Side-chain changes in a minibinder against ribosome-binding factor A

The target was ribosome-binding factor A from the Parcubacteria group.

Target sequence: MTLRTEKINELIRQKLSQIISEEIELPPNTLVTITKAETSPDLKNSKIYITVLPENFRGSTLKILDKNRHHLYQKLKTFLKTKFTPNLKFVIDEQEVFAAEVDKILDEINKQ

Starting binder sequence: MKSIREELLEQIEELKKMAEELLKEVPEEDKGMIEMILMILEVMRKMIERMSEEELEKHYRHFSYFLEDIGFNLKYMERRVIRRKESQ

Predicted complex (target, then binder):
């Protein structure tokens, strides 16, 4: 991964997170966090790793983001003001352990 | 000089204060989201207080991103409240 790709990944993560919070209607009481973006060397594709709280909304959240992929792309393109805006693919970050621990504790609170 | 623990805990406290103020002003449909955010922040506070400095350094980026993304959600809701007041 090059230094230029690292900068693009960080910008995509931040701006896309902001765009999602402002533009996308998620399931009620659902928080999405983008943990990283991995952009291909040719800058045409970016894999967007997310966590979802509560975790039981992961599937529906992925469907919502996938259905809104073109809208998110257009917003990102406008915001980045670059010649290249990669196509987006959303995947669950399976290696993120802190979101899973948070979800476990939230589940215990909600079982009262 | 603040440690990363102190920095993260201060960010959490700042976000908790913002969320608590917003809870008083947001429409009913937004209250559930803010209440969930407050629960998440409290869980994160407890986790951060119990972790070693070494563990915190290893996971700092993920905590920071979590808190930043919570901030985006709260700031969006805050802007909506401000707009509503300005239209009155």
């Amino acid at each position: 991964m090059t230094l230029r790709t690292e900068k693009i990944n960080e910008l995509i993560r931040q701006k896309l997170s902001q765009i999602i919070s402002e533009e996308i209607e998620l399931p009620p009481n659902t928080l999405v966090t983008i943990t990283k973006a991995e952009t291909s060397p040719d800058l045409k594709n970016s894999k967007i790793y997310i966590t979802v709280l509560p975790e039981n909304f992961r599937g529906s959240t992925l469907k919502i983001l996938d259905k809104n992929r073109h809208h998110l792309y257009q917003k990102l393109k406008t915001f980045l003001k670059t010649k290249f805006t990669p196509n987006l693919k959303f995947v669950i970050d399976e290696q993120e352990v802190f979101a899973a621990e948070v979800d476990k504790i939230l589940d215990e609170i909600n079982k009262q | 000089m603040k440690s990363i623990r102190e920095e993260l805990l201060e960010q959490i406290e700042e976000l908790k204060k913002m969320a608590e103020e917003l809870l008083k002003e947001v429409p009913e449909e937004d209250k559930g989201m803010i209440e969930m955010i407050l629960m998440i922040l409290e869980v994160m506070r407890k986790m951060i207080e119990r972790m070693s400095e070494e563990e915190l350094e290893k996971h700092y980026r993920h905590f920071s991103y979590f808190l930043e993304d919570i901030g985006f959600n709260l700031k969006y809701m805050e802007r909506r409240v401000i707009r509503r007041k300005e239209s009155q």

All structures and outcomes described here were computed with a structural model, so they are plausible predictions that no measurement has confirmed.

The first variant changed the binder's valine 43 to isoleucine, phenylalanine 63 to leucine, phenylalanine 66 to asparagine and aspartate 69 to tyrosine. It ranked far worse than the starting design, which remained the baseline. Asn66 hydrogen-bonded to target Thr33 but gave up the ring's contacts with Leu31 and Leu53. Tyr69 lost the aspartate's salt bridge to target Arg13 and its hydrogen bonds to Ser17 and the Ile34 backbone. These losses probably mattered most, since Ile43 and Leu63 kept their partners.

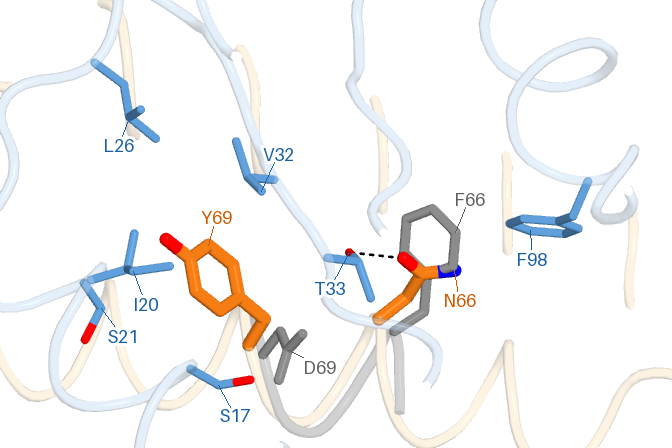
Aspartate 69 to tyrosine and phenylalanine 66 to asparagine near target Ser17, Ser21, Val32 and Thr33, with old side chains gray, new ones orange and target residues blue. Each close-up shows one of several predicted models, with close polar atoms joined by dashes; some don't hold up in repeat predictions, and the text doesn't count them.

Changing phenylalanine 63 to tryptophan and arginine 79 to asparagine was predicted to diminish binding. The larger ring lay against target Phe98 as before and found no new partner. Asn79, short and neutral, lost the salt bridge to target Glu22, a plausible but unisolated cause.

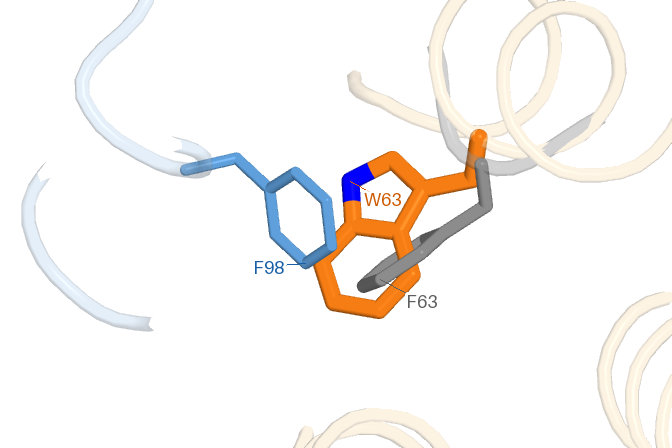
Phenylalanine 63 to tryptophan beside target Phe98.

With methionine 36 changed to proline and isoleucine 40 to arginine, predicted affinity fell sharply. The binder could no longer be placed reliably on the target, leaving no new contacts to examine. Proline may have disrupted the binder's second helix, while arginine brought a charge to where Ile40 had met the target's nonpolar Val102 and Leu106.

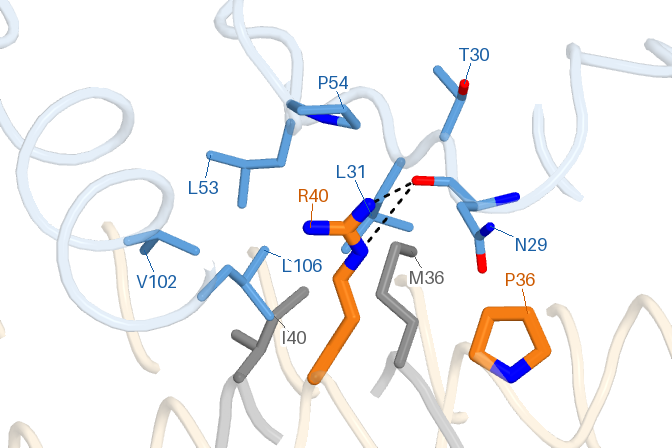
Isoleucine 40 to arginine and methionine 36 to proline, with target Asn29, Thr30, Val102 and Leu106.

Another variant combined methionine 36 to tryptophan, histidine 62 to leucine, phenylalanine 66 to tyrosine and glutamate 68 to arginine, and ranked far worse. Glu68 had formed a salt bridge with target Arg13 and a hydrogen bond with Gln14, whereas Arg68 set one positive charge beside another. That repulsion, along with the loss of His62's hydrogen bond to target Glu96, may have outweighed the wider contacts of Trp36 and Tyr66.

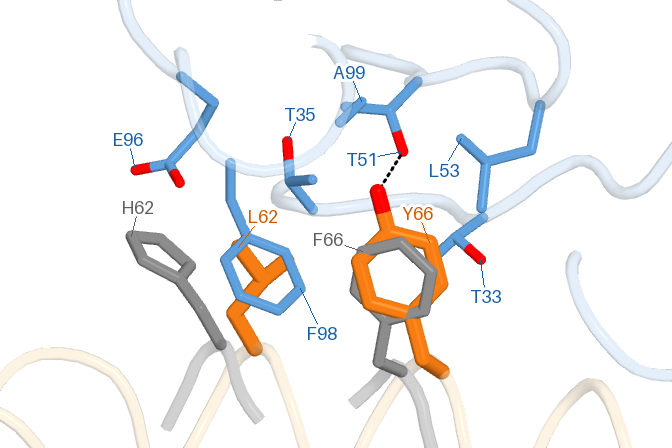
Phenylalanine 66 to tyrosine and histidine 62 to leucine among target Thr33, Thr51, Leu53, Glu96 and Phe98.

Methionine 39 to isoleucine, paired with tyrosine 76 to leucine, left predicted affinity about level, and neither change was kept. Ile39 settled against target Leu106 and Ile109, which methionine had only grazed, and Leu76 reached target Ser21 as well as Glu22. Losses elsewhere, including the contact between binder Phe66 and target Leu53, may have cancelled these gains.

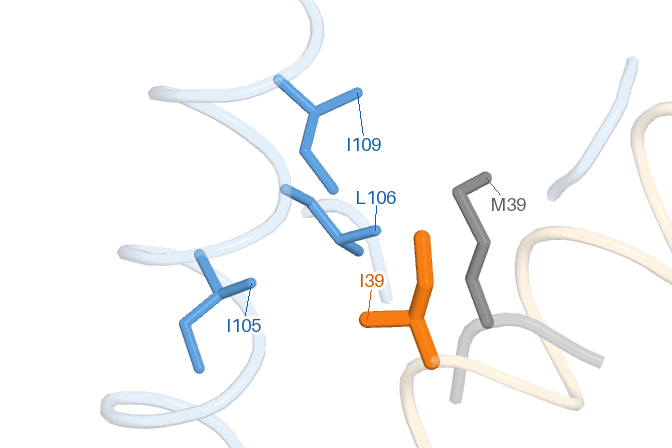
Methionine 39 to isoleucine beside target Ile105, Leu106 and Ile109.

When isoleucine 40 went to valine and glutamate 68 to lysine, the design ranked worse. Val40 still met target Val102 but no longer reached Leu106. Lys68 lost the glutamate's bonds to target Arg13 and Gln14, again suggesting that a positive charge was a poor match there, although the two effects could not be separated.

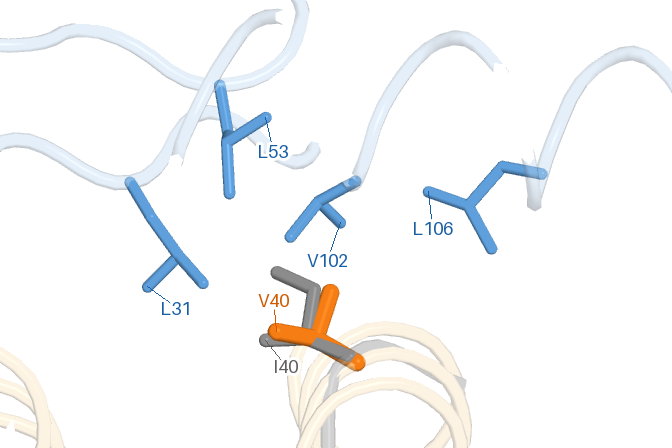
Isoleucine 40 to valine among target Leu31, Leu53, Val102 and Leu106.

Changing isoleucine 40 to alanine and glutamate 68 to alanine was predicted to diminish binding greatly. Ala40 only brushed target Val102, and Ala68 had no lasting contact with the target. The likely cost was the removal of nonpolar packing from the binder's second helix together with a salt bridge from its third.

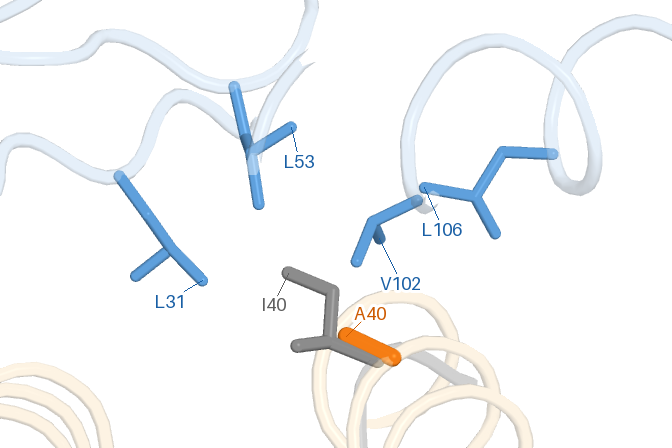
Isoleucine 40 to alanine among target Leu31, Leu53, Val102 and Leu106.

Isoleucine 40 to tyrosine came with methionine 47 to glutamine, and predicted affinity fell steeply. Tyr40 touched target Leu31, Leu53 and Val102, while Gln47 left target Phe98 and Glu101 for Ile105. Farther away, binder Asp69 lost its bonds to target Arg13 and Ile34. The bulky ring may have shifted the binder's seating, and polar glutamine was probably a poorer cover for the target's Phe98.

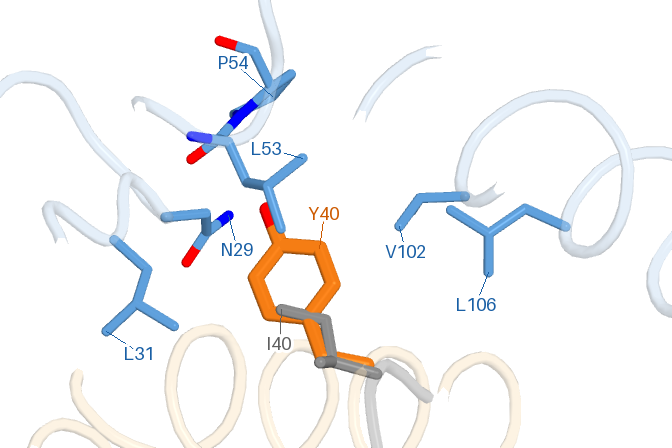
Isoleucine 40 to tyrosine near target Leu31, Leu53, Val102 and Leu106.

A variant with methionine 47 changed to lysine and methionine 51 to tryptophan ranked about the same, so the baseline stood. Lys47 preserved the contacts with target Phe98 and Glu101, presumably through its long hydrocarbon stem, and added a salt bridge to Glu101. Such bridges often yield little when water competes for the charges. Binder position 51, in a loop, had no consistent target partner before or after.

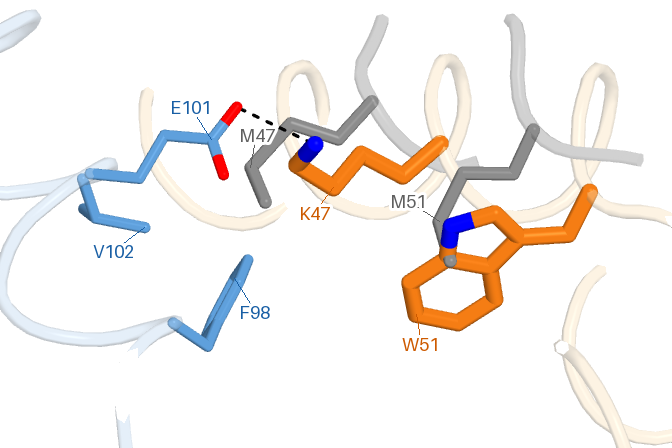
Methionine 47 to lysine and methionine 51 to tryptophan, with target Phe98, Glu101 and Val102.

Glycine 32 to asparagine, isoleucine 40 to leucine, phenylalanine 66 to alanine and glutamate 68 to aspartate together ranked far worse. No dependable bound arrangement emerged. Removing the Phe66 ring, which had covered target Leu31, Thr33 and Leu53, was a reasonable suspect, but any of the changes could have contributed.

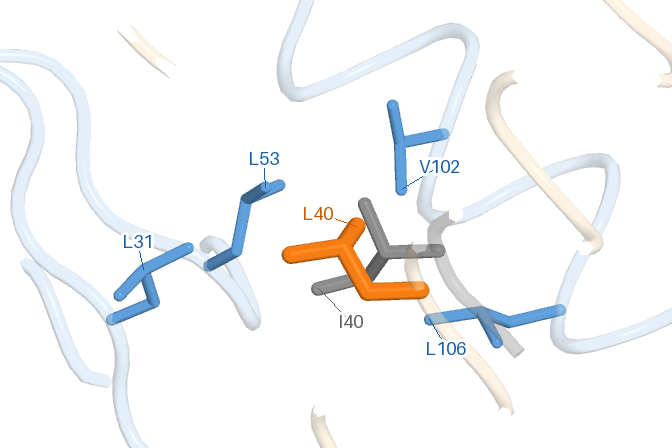
Isoleucine 40 to leucine, with target Leu31, Leu53, Val102 and Leu106.

Changing methionine 33 to leucine and valine 43 to isoleucine was predicted to boost binding, and this variant became the baseline. Leu33 kept the backbone hydrogen bond to target Asn29 while letting go of Thr30 and Leu31. Ile43, one carbon larger than valine, held target Val102 and Ile105 and extended to Leu106. Fuller coverage of that nonpolar helix face may explain the gain, though Ile43 had not rescued the first variant.

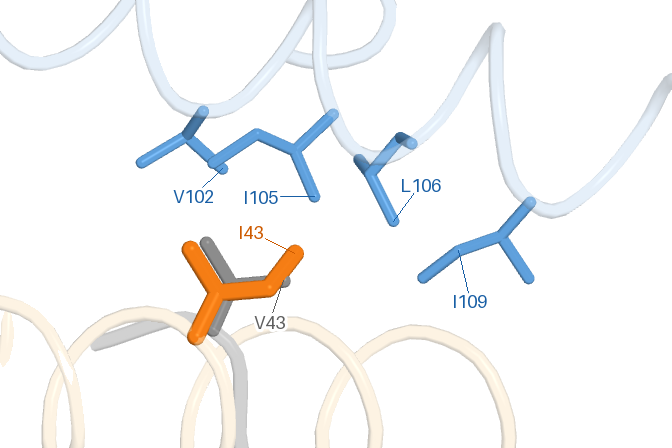
Valine 43 to isoleucine beside target Val102, Ile105, Leu106 and Ile109.

On that baseline, methionine 36 went to leucine and tyrosine 76 to histidine, and predicted affinity rose. Leu36 stayed against target Thr30 and exchanged Asn29 and Pro54 for Leu106, while His76 touched target Ser21 in addition to Glu22. The compact leucine plausibly extended the nonpolar cluster around the target's Leu106, although the histidine may have shared the credit. Both changes were carried forward.

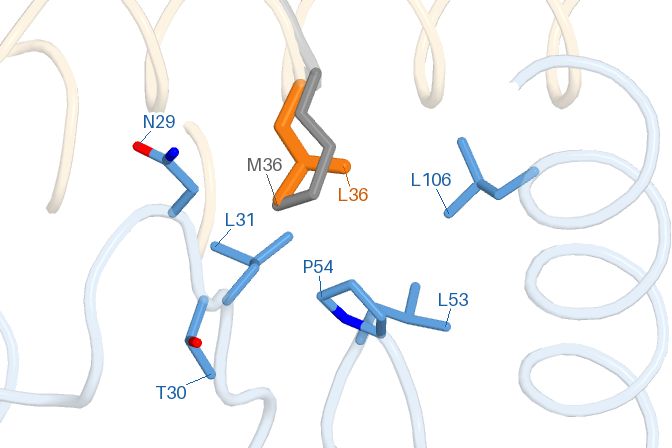
Methionine 36 to leucine among target Asn29, Thr30, Pro54 and Leu106.

Aspartate 69 to tyrosine with asparagine 73 to threonine ranked worse than the new baseline. Tyr69 spread over target Ser17, Ile20, Ser21, Leu31 and Val32 but made none of the aspartate's polar bonds, and Thr73 stayed at the fringe of the interface. Binder Ile70 and Phe72 also lost contacts, so the ring may have crowded its neighbours.

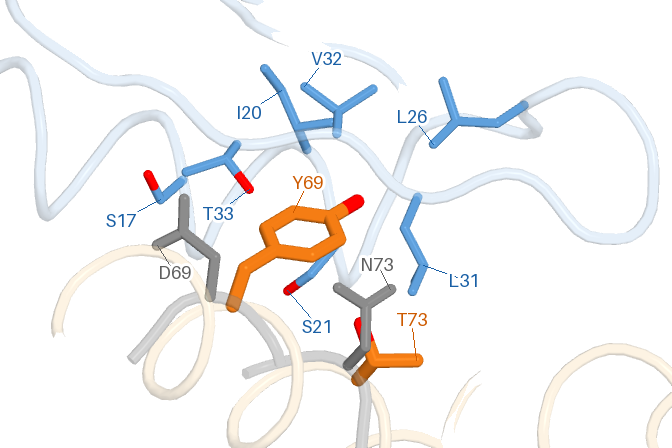
Aspartate 69 to tyrosine and asparagine 73 to threonine near target Ser17, Ile20, Ser21, Leu31 and Val32.

The next variant changed leucine 33 to asparagine, isoleucine 43 to leucine, tyrosine 65 to serine and phenylalanine 72 to glutamine. Predicted affinity fell a long way. Ser65 lost the tyrosine's hydrogen bond to target Glu10 and scarcely reached Arg13 and Thr35. Gln72 largely withdrew from the target helix bearing Gln14, Ser17 and Gln18, and Leu43 retained only target Ile105. Asn33 still bonded to target Asn29, so thinner packing along both binder helices was the likelier explanation.

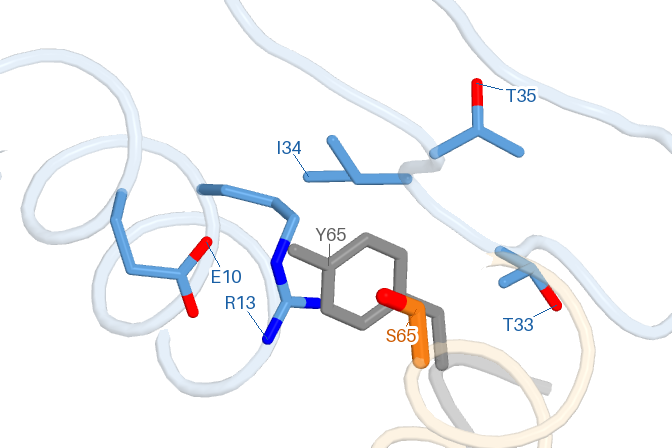
Tyrosine 65 to serine near target Glu10, Arg13, Ile34 and Thr35.

Leucine 36 to phenylalanine and phenylalanine 72 to tyrosine were together predicted to diminish binding. Phe36 reached more of the target, including Leu31, Leu53 and Pro54, but Tyr72 lost target Gln14 and binder Asp69 lost its salt bridge to target Arg13. As with the earlier tryptophan, a ring at position 36 may have gained local contact at the expense of fit elsewhere.

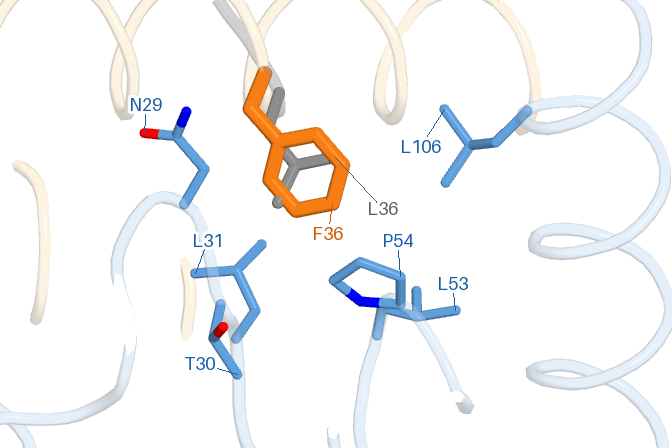
Leucine 36 to phenylalanine among target Asn29, Leu31, Leu53, Pro54 and Leu106.

With methionine 39 changed to leucine and aspartate 69 to alanine, the ranking hardly moved and the baseline was retained. Leu39 added target Ile109 to its contact with Leu106. Ala69 still touched target Thr33 but lost the salt bridge and hydrogen bonds. Either leucine compensated or those bonds were worth less than they appeared, which suggested that bulk had been part of the trouble with Tyr69.

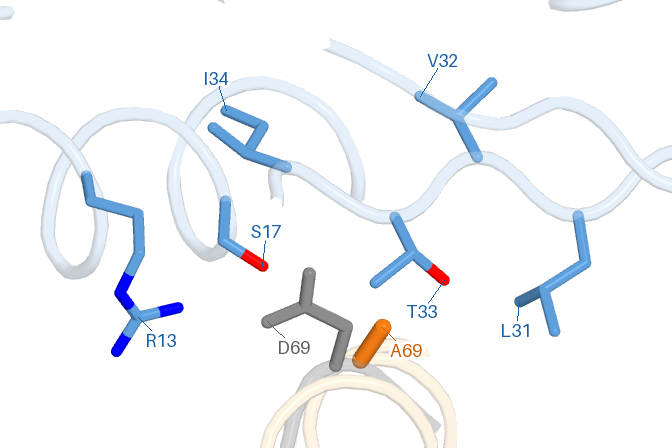
Aspartate 69 to alanine near target Arg13, Ser17, Thr33 and Ile34.

Changing glycine 32 to glutamine and leucine 33 to alanine gave a design that ranked far worse. Ala33 lost the backbone hydrogen bond to target Asn29 and most of its contact there, while Gln32 merely skimmed target Pro28 and Asn29. A backbone bond needs no particular side chain, so its loss hinted that this part of the helix had shifted against the target loop. The contacts did not fully explain so large a fall.

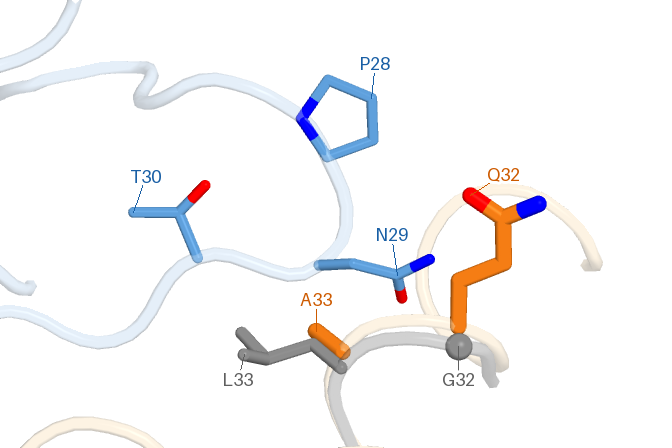
Leucine 33 to alanine and glycine 32 to glutamine beside target Pro28, Asn29 and Thr30.

Lysine 17 to alanine, isoleucine 40 to valine, histidine 62 to valine and asparagine 73 to valine were jointly predicted to boost binding, and all were kept. Val40 met target Leu53, Val102 and Leu106, whereas the baseline's Ile40 had lacked Leu106. Valine's earlier poor showing may therefore have reflected the accompanying Lys68 or its different neighbours. Val62 still touched target Glu96 without the hydrogen bond, Val73 remained marginal and Ala17 had no stable target contact, so the source of the gain was uncertain.

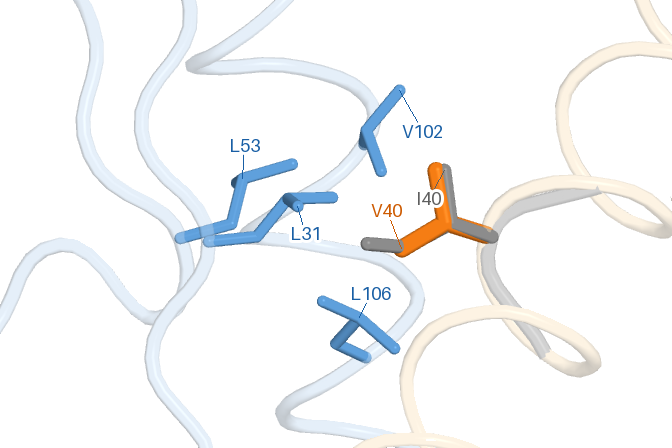
Isoleucine 40 to valine, with target Leu31, Leu53, Val102 and Leu106.

That variant was the best overall and ranked far better than the start, with a confidently predicted interface. It differed from the starting binder by Ala17, Leu33, Leu36, Val40, Ile43, Val62, Val73 and His76.

Final binder sequence: MKSIREELLEQIEELKAMAEELLKEVPEEDKGLIELILMVLEIMRKMIERMSEEELEKHYRVFSYFLEDIGFVLKHMERRVIRRKESQ

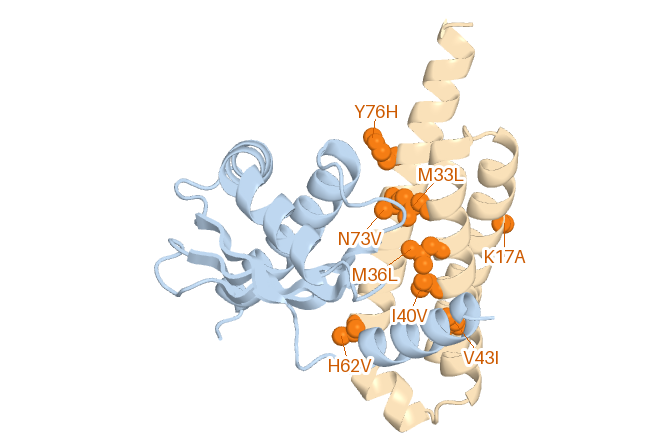
The whole final complex, with the target pale blue, the binder pale orange and side chains that differ from the start as orange spheres.

The predictions favored a binder whose second helix laid medium-sized aliphatic side chains along the target's Phe98, Val102, Ile105 and Leu106. Binder Leu36, Val40 and Ile43 formed the centre of this patch, supported by Met39, Met44 and Met47, while Leu33, next to Gly32, held the target loop at Asn29. On the third helix they favored aromatic residues, with Phe63 and Phe66 against target Phe98, Tyr65 across target Glu10, Arg13 and Thr35, and Phe72 along target Gln14, Ser17 and Gln18. Complementary charges completed the interface, as binder Glu68 and Asp69 paired with target Arg13, binder Arg61 with target Glu10, and binder Arg79 with target Glu22.

Binder positions 39 and 76 accepted some variety, and lysine at 47 and alanine at 69 appeared tolerable. The predictions disfavored variants with proline at 36, large rings at 36, 40 or 69, arginine at 40, a positive charge at 68, alanine at 33 or 40, or no ring at 65, 66 or 72. Since every change came with others, these preferences remained inferences, but overall the predictions favored snug nonpolar packing and matched charges over larger side chains that simply touched more of the target.